Q: What chemical problem does this site pose?

A: The target, a DUF1311 domain-containing protein from Pseudomonas, presents helices on which valine, isoleucine, leucine and glycine lie among glutamines and acidic residues. A binder has to cover the greasy patches while accommodating their polar neighbours. All structures and binding outcomes here are computer predictions, not measurements.

Q: The target sequence is: MMALSGFTNERIPIVYRKASLILCLSCLPFLSQAADYDIKKYCAKVSESVGGSAQIELGCRDLEADAKAEIPAKNASPKILKYCDQVAKSVGGSYQILGGCIDQELEAQAQLDK

The starting nanobody is: QVQLQESGGGSVQAGGSLKLSCAASGRLFSKLPLGWFRQAPGQDREFVATISSNGRAFYADSVKGRFTISRDNAKNTGYLQMNSLKPEDTAVYYCAALFGAFFTDNDELGYWGQGTQVTVSS

A model of the two together, with the target as the first chain:
Amino acid sequence: MMALSGFTNERIPIVYRKASLILCLSCLPFLSQAADYDIKKYCAKVSESVGGSAQIELGCRDLEADAKAEIPAKNASPKILKYCDQVAKSVGGSYQILGGCIDQELEAQAQLDK
Amino acid sequence: QVQLQESGGGSVQAGGSLKLSCAASGRLFSKLPLGWFRQAPGQDREFVATISSNGRAFYADSVKGRFTISRDNAKNTGYLQMNSLKPEDTAVYYCAALFGAFFTDNDELGYWGQGTQVTVSS
């Protein structure tokens, strides 16, 4: 598997064209919301990446649930939420990735405000 | 941005111990999970251990009981204590500060170090 062959000390390029919003035109507001990541699917993918591990998969689900619960308290702006939703969706939708992205954006904004 | 630099690698005999360090720059280190991964020549990079920002640790089955991941957020440093080393532990070891405690495939959402060589001779 060549999963890590392109890895370097770089951020993953997050710039992509508008996500495929044509899946459901009557659902456009939901496509723009960071709402309903599939924790089970994401953590199954995580487990597969380490050779199939029940302890890793269960741990992943616990951490995803914790991250999901913590998102509202971060008080991220709609702009940050929209950006970080795109980042989280780039890996299939993960609340840990969403939360980490939000924390990074909030820290950067605090630095800009100083 | 977070920049990471591993240290502490080297050559040891089987049964020996090494402690790897991962020195980080940036204020976000304490908010991000830290992971250790390894790669032997001609093989895919393999998960070794991860520790969440609040200290919850997870290990690959192949290292559980022998390796201990830890972090000192005040020093912006992570560690991997490796005991009872085996020849099959020979690899380049990478630390990473990740947005999530686990990482999949080519999605490298986070920051990675350059790696440090660990060689275990029989």

How are positions numbered?

A: Sequentially along each chain, not by an antibody scheme. Mutations are always in the binder, and each variant is compared with the baseline, the best design so far.

Q: Is predicted binding enhanced by Y to W at position 59?

A: Yes, enhanced. In CDR2, Y59 makes a backbone hydrogen bond to target Q55, whereas W59 only grazes target I56. The binder's Y111 also stops packing against target Q104. These contacts do not explain the gain, but W59 enters the baseline.

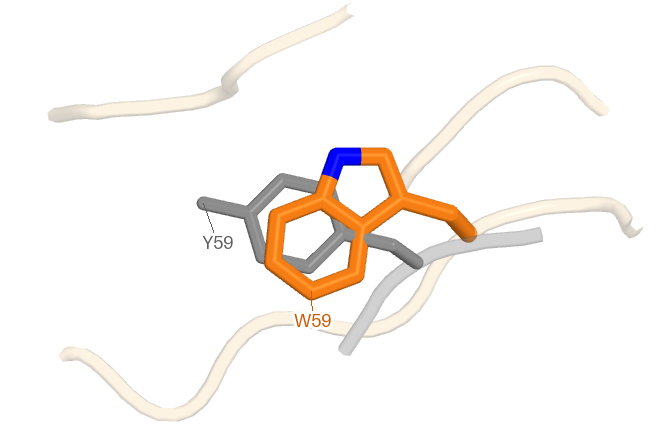
Y to W at position 59, with the old side chain gray and the new one orange; target residues, blue in close-ups, are too distant to appear here. These views use one predicted model apiece and draw its polar contacts as dashes; the text counts only contacts that most of the models share.

Q: Does the variant with G to Y at position 100 and N to Q at position 106 hold the target more tightly?

A: Seemingly not; its predicted grip loosens greatly. In CDR3, the glycine brushes target Q96 and I97, and the tyrosine rests against I97. Position 106 makes no lasting contact either way. The ring may crowd the loop, but the two effects cannot be separated.

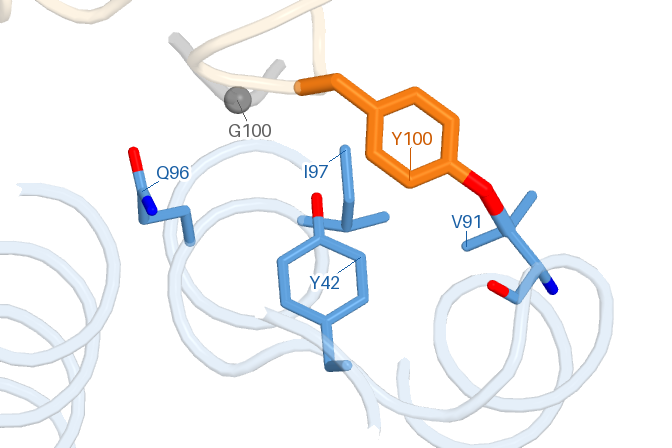
G to Y at position 100, with target Y42, V91, Q96 and I97.

Q: Does A to I at position 101 weaken or strengthen the modelled grip?

A: It weakens it. This CDR3 residue keeps its backbone hydrogen bond to target Q96 and adds packing against target L63. Despite the extra contact, a branched side chain may fit less comfortably than a methyl group.

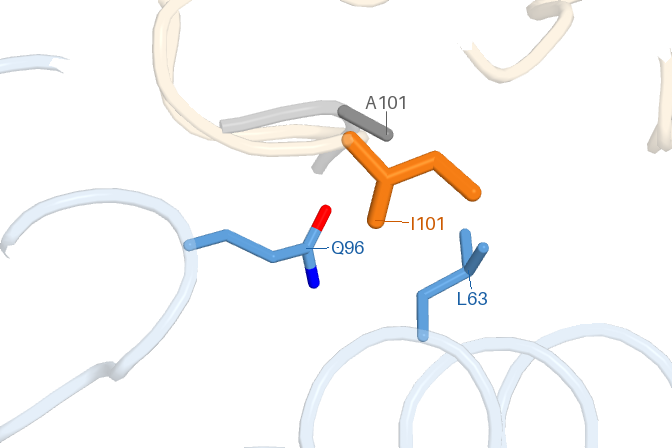
A to I at position 101, with target L63 and Q96.

Q: Do L to V at position 109 and Y to V at position 111 strengthen predicted binding?

A: No, it gets much weaker. In the baseline's CDR3, L109 skims target V87, S90 and I97, and Y111 hydrogen-bonds to target Q104. Valine is shorter and has no hydroxyl. The variant has no reliable placement on the target, and either mutation could be responsible.

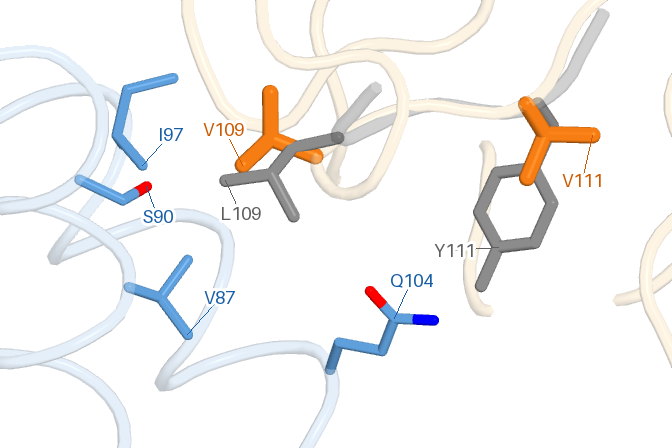
L to V at position 109 and Y to V at position 111, with target V87, S90, I97 and Q104.

Q: Is computed binding enhanced by L to I at position 28 with F to I at position 58?

A: No, greatly diminished. L28 in CDR1 lies against target Q104 and E107, while F58 in CDR2 covers target I56, G59 and L63. The variant's binding position is uncertain. Both replacements remain hydrophobic, so shape probably matters at one site or both.

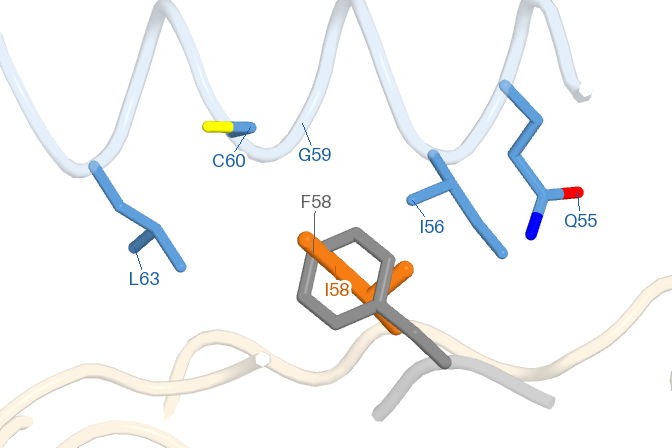
F to I at position 58, with target Q55, I56, G59, C60 and L63.

Q: With T to D at position 104 and Y to N at position 111, does the binder hold on more tightly?

A: Seemingly not; the modelled grip is far looser. The binder's T104, in CDR3, grazes target K45, and its Y111 bonds to target Q104. Aspartate could in principle pair with that lysine, but no dependable complex emerges. Asparagine may be too short to replace tyrosine, though neither mutation is isolated.

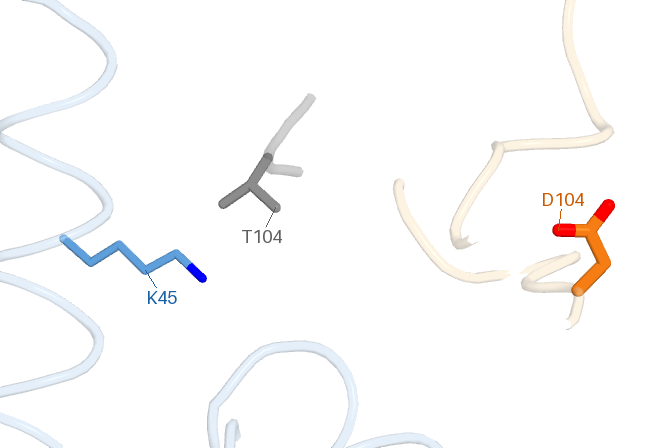
T to D at position 104 near target K45, with the variant overlaid on the earlier pose.

Q: Which way does F to T at position 99 move the predicted grip?

A: It weakens it. F99 in CDR3 covers target I97, G100, C101 and Q104. With threonine the binder sits differently, and this residue only brushes target D36 and K68. The ring may help fix the binder's orientation.

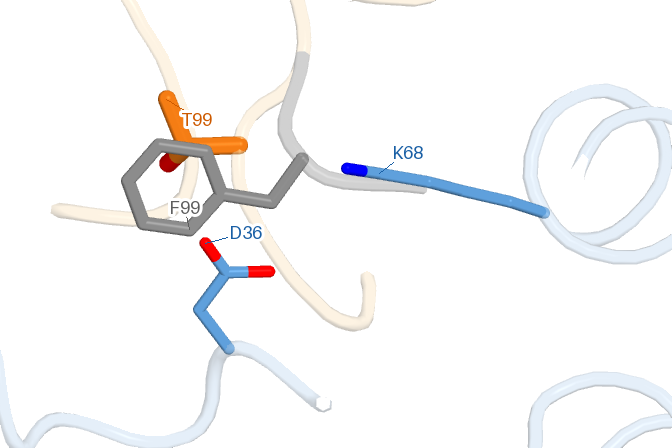
F to T at position 99 near target D36 and K68, with the old binder overlaid on the new pose.

Q: Does G to Q at position 100 strengthen computed binding?

A: No, binding gets weaker. Glutamine packs against target Y42, Q96 and I97, where glycine has only glancing contact. As with tyrosine, added contact comes with a poorer result, suggesting that the loop needs glycine's small size or backbone freedom.

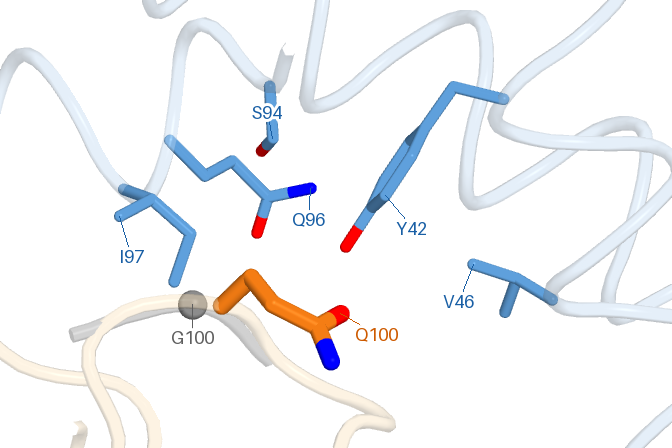
G to Q at position 100, with target Y42, V46, S94, Q96 and I97.

Q: Is modelled binding enhanced by N to W at position 106?

A: No, diminished. The asparagine has no lasting contact, and tryptophan merely grazes target S49. The binder's F102 gains a backbone hydrogen bond to target Y42, and its T104 settles against target K45. These gains leave the decline unexplained.

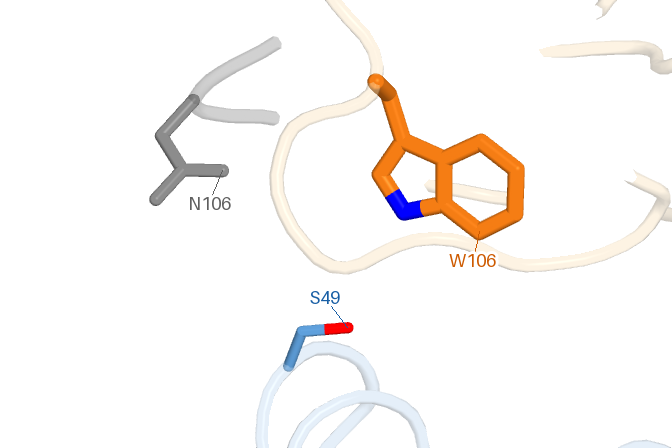
N to W at position 106 near target S49, with the old binder overlaid on the new pose.

Q: Does the variant with F to Y at position 103 hold on more tightly?

A: Seemingly yes, the prediction improves. In this baseline, F103 in CDR3 has no consistent contact, while Y103 nestles against target V91 and I97. The binder's L28 loses its packing with target E107. The hydroxyl may favor a ring position that covers the hydrophobic patch. Y103 joins W59 in the baseline.

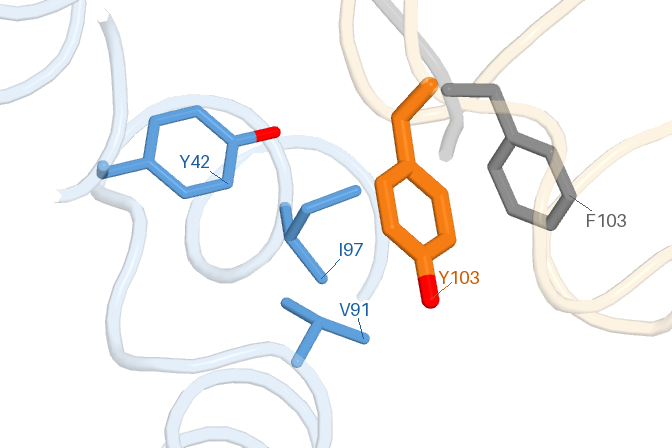
F to Y at position 103, with target Y42, V91 and I97.

Q: Does F to V at position 99 weaken or strengthen the expected grip?

A: It weakens it sharply. Valine still meets target I97 and G100 but no longer packs against C101 or Q104. Together with the threonine result, this suggests that the position needs a broad side chain, and that hydrophobicity alone is insufficient.

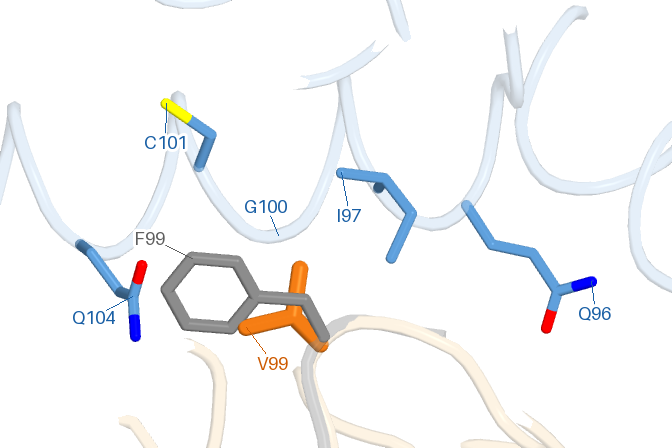
F to V at position 99, with target Q96, I97, G100, C101 and Q104.

Q: Does R to N at position 27 strengthen predicted binding?

A: No, it stays about the same. In CDR1, a salt bridge to target E107 becomes a hydrogen bond to the same residue. A neutral polar partner apparently suffices, but the baseline keeps R27.

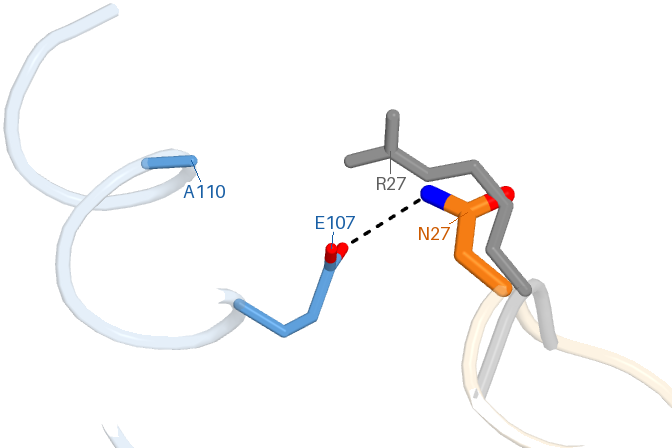
R to N at position 27, with target E107 and A110.

Q: Is computed binding enhanced by A to L at position 57?

A: No, diminished. Neither residue at this CDR2 position makes lasting target contact. The binder's L28 regains target E107, while its Y103 loses target I97, so the effect may be indirect.

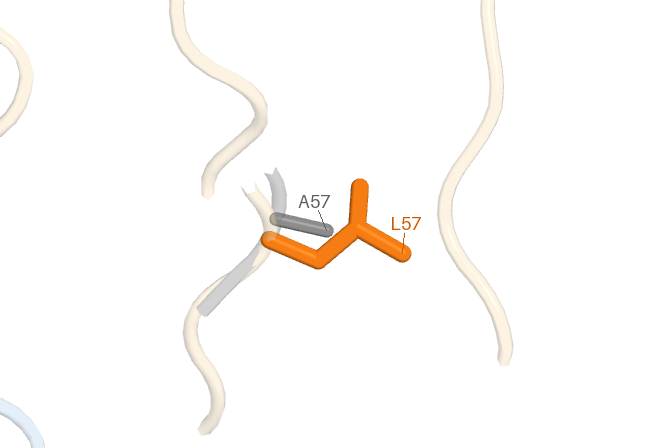
A to L at position 57, with no target residue near enough to draw.

Q: Does the variant with L to G at position 32 hold on more tightly?

A: Seemingly not; its predicted grip loosens drastically, with no trustworthy placement. L32 in CDR1 only skims target G100, which hardly explains such a loss. Leucine may support the binding loops, whereas glycine leaves a gap and adds flexibility.

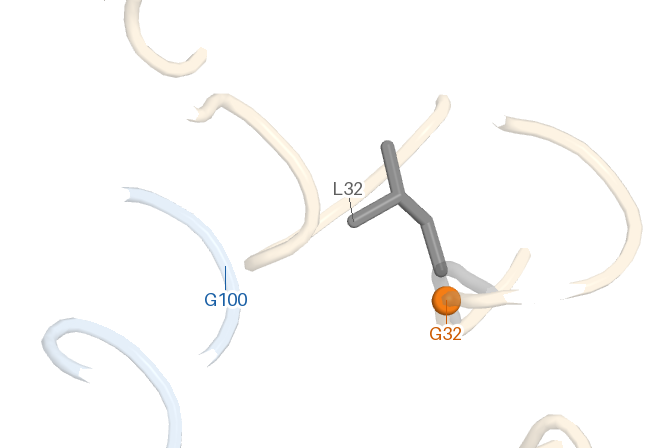
L to G at position 32 near target G100, with the variant overlaid on the earlier pose.

Q: What does Y to Q at position 111 do to the modelled grip?

A: It weakens it severely. Y111 hydrogen-bonds to target Q104, and the variant has no dependable binding position. Glutamine can form hydrogen bonds too, so the ring's reach or rigidity probably matters.

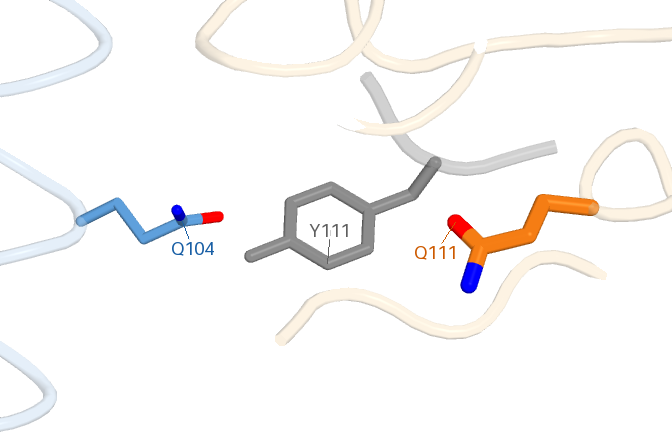
Y to Q at position 111 near target Q104, with the variant overlaid on the earlier pose.

Q: Does F to Q at position 58 strengthen expected binding?

A: No, it gets far weaker. F58 lies over target G59 and L63, while the glutamine variant cannot be placed reliably. Glycine leaves a helix surface open, which plausibly suits a flat ring better than a flexible amide.

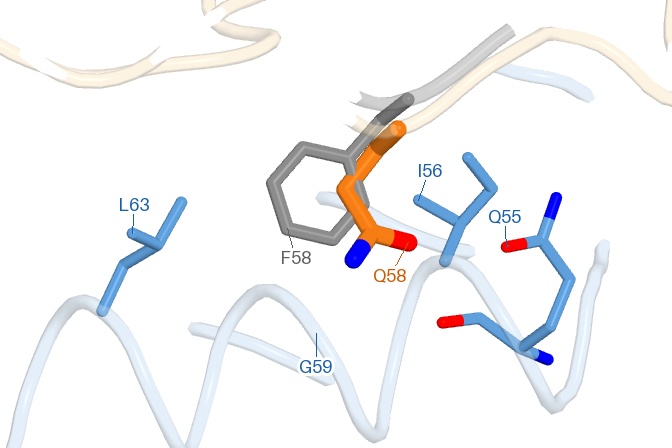
F to Q at position 58, with target Q55, I56, G59 and L63.

Q: Is predicted binding enhanced by R to N at position 27 with Y to T at position 111?

A: No, greatly diminished. N27 bonds to and packs against target E107, but T111 loses the bond to target Q104. The binder's L28 and L109 gain packing on target E107 and V91 respectively, and its Y103 loses target I97. Since N27 alone changes little, losing the tyrosine is the likely cause.

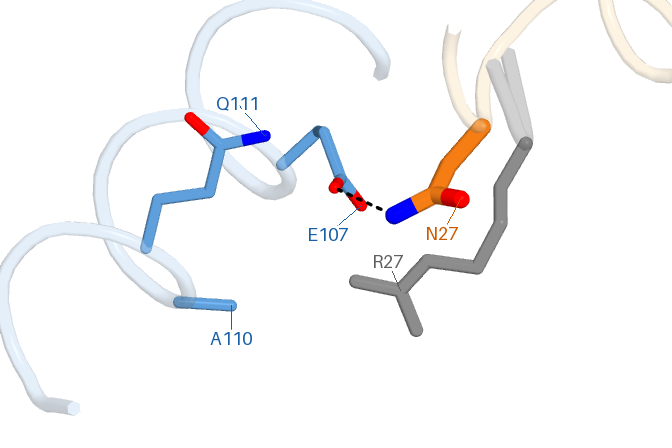
R to N at position 27, with target E107, A110 and Q111.

Q: With G to L at position 100 and F to W at position 102, does the binder hold on more tightly?

A: Seemingly not; the computed grip is much looser, and the placement is uncertain. In the baseline's CDR3, the glycine brushes target Q96 and I97, and F102 sits against target V46, I56 and C60. Either enlargement could crowd the interface.

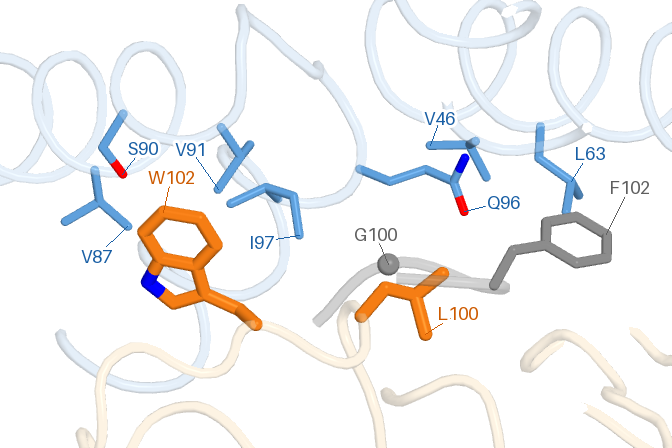
G to L at position 100 and F to W at position 102, overlaid on the earlier pose, with target V46, L63, V87, S90, V91, Q96 and I97.

Q: Do S to T at position 52 and T to H at position 104 weaken or strengthen the predicted grip?

A: They strengthen it. In CDR2, serine only grazes target L63, whereas threonine packs against it, plausibly through its added methyl. The binder's T104 has no lasting contact, while H104 brushes target S49 and V50. Its R27 also gains packing on target E107. Neither mutation can take sole credit, and both enter the baseline.

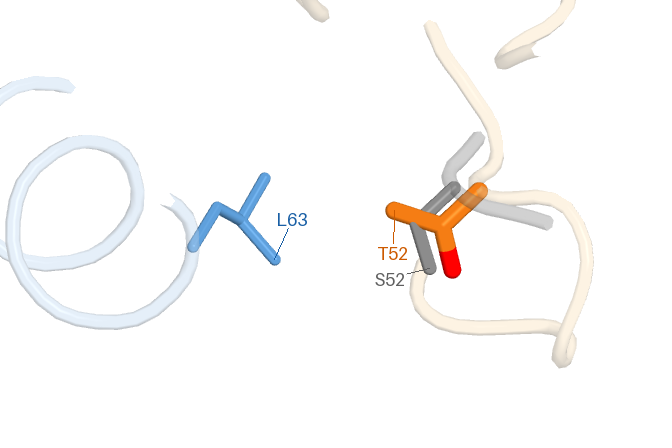
S to T at position 52, with target L63.

Q: Which design is best overall?

A: The one carrying T52, W59, Y103 and H104, predicted to bind far better than the start: QVQLQESGGGSVQAGGSLKLSCAASGRLFSKLPLGWFRQAPGQDREFVATITSNGRAFWADSVKGRFTISRDNAKNTGYLQMNSLKPEDTAVYYCAALFGAFYHDNDELGYWGQGTQVTVSS

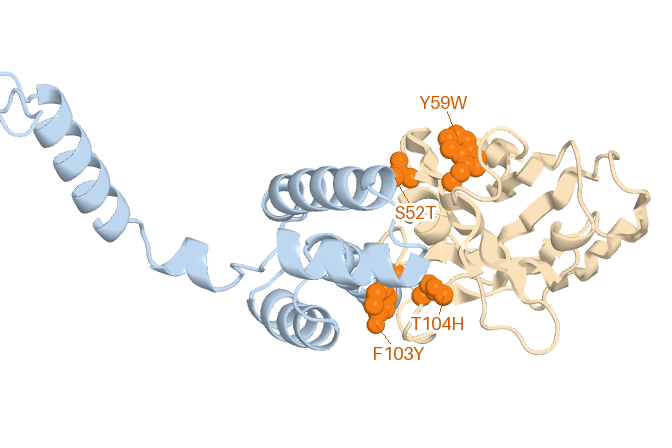
The final complex, with the target pale blue, the binder pale orange and side chains that differ from the start as orange spheres.

Q: What does this target want from a binder?

A: The predictions favor aromatic rings against its helices: binder F99 over target I97, G100, C101 and Q104, F58 over target G59 and L63, and Y103 against target Y42, V91 and I97. The binder's Y111 supplies a hydrogen bond to target Q104. Its F102 and framework F47 cover target V50 and I56, though neither is tested alone.

Around these, binder position 27 accepts arginine or asparagine opposite target E107, and R56 pairs with target D62. The predictions also favor W59, whose backbone bonds to target Q55 in the final model, and T52 together with H104.

They disfavor shrinking the binder's rings at 58, 99 and 111, stripping the side chain from L32, or adding bulk at 57, 100, 101 and 106. Extra contact alone does not reliably improve predicted binding.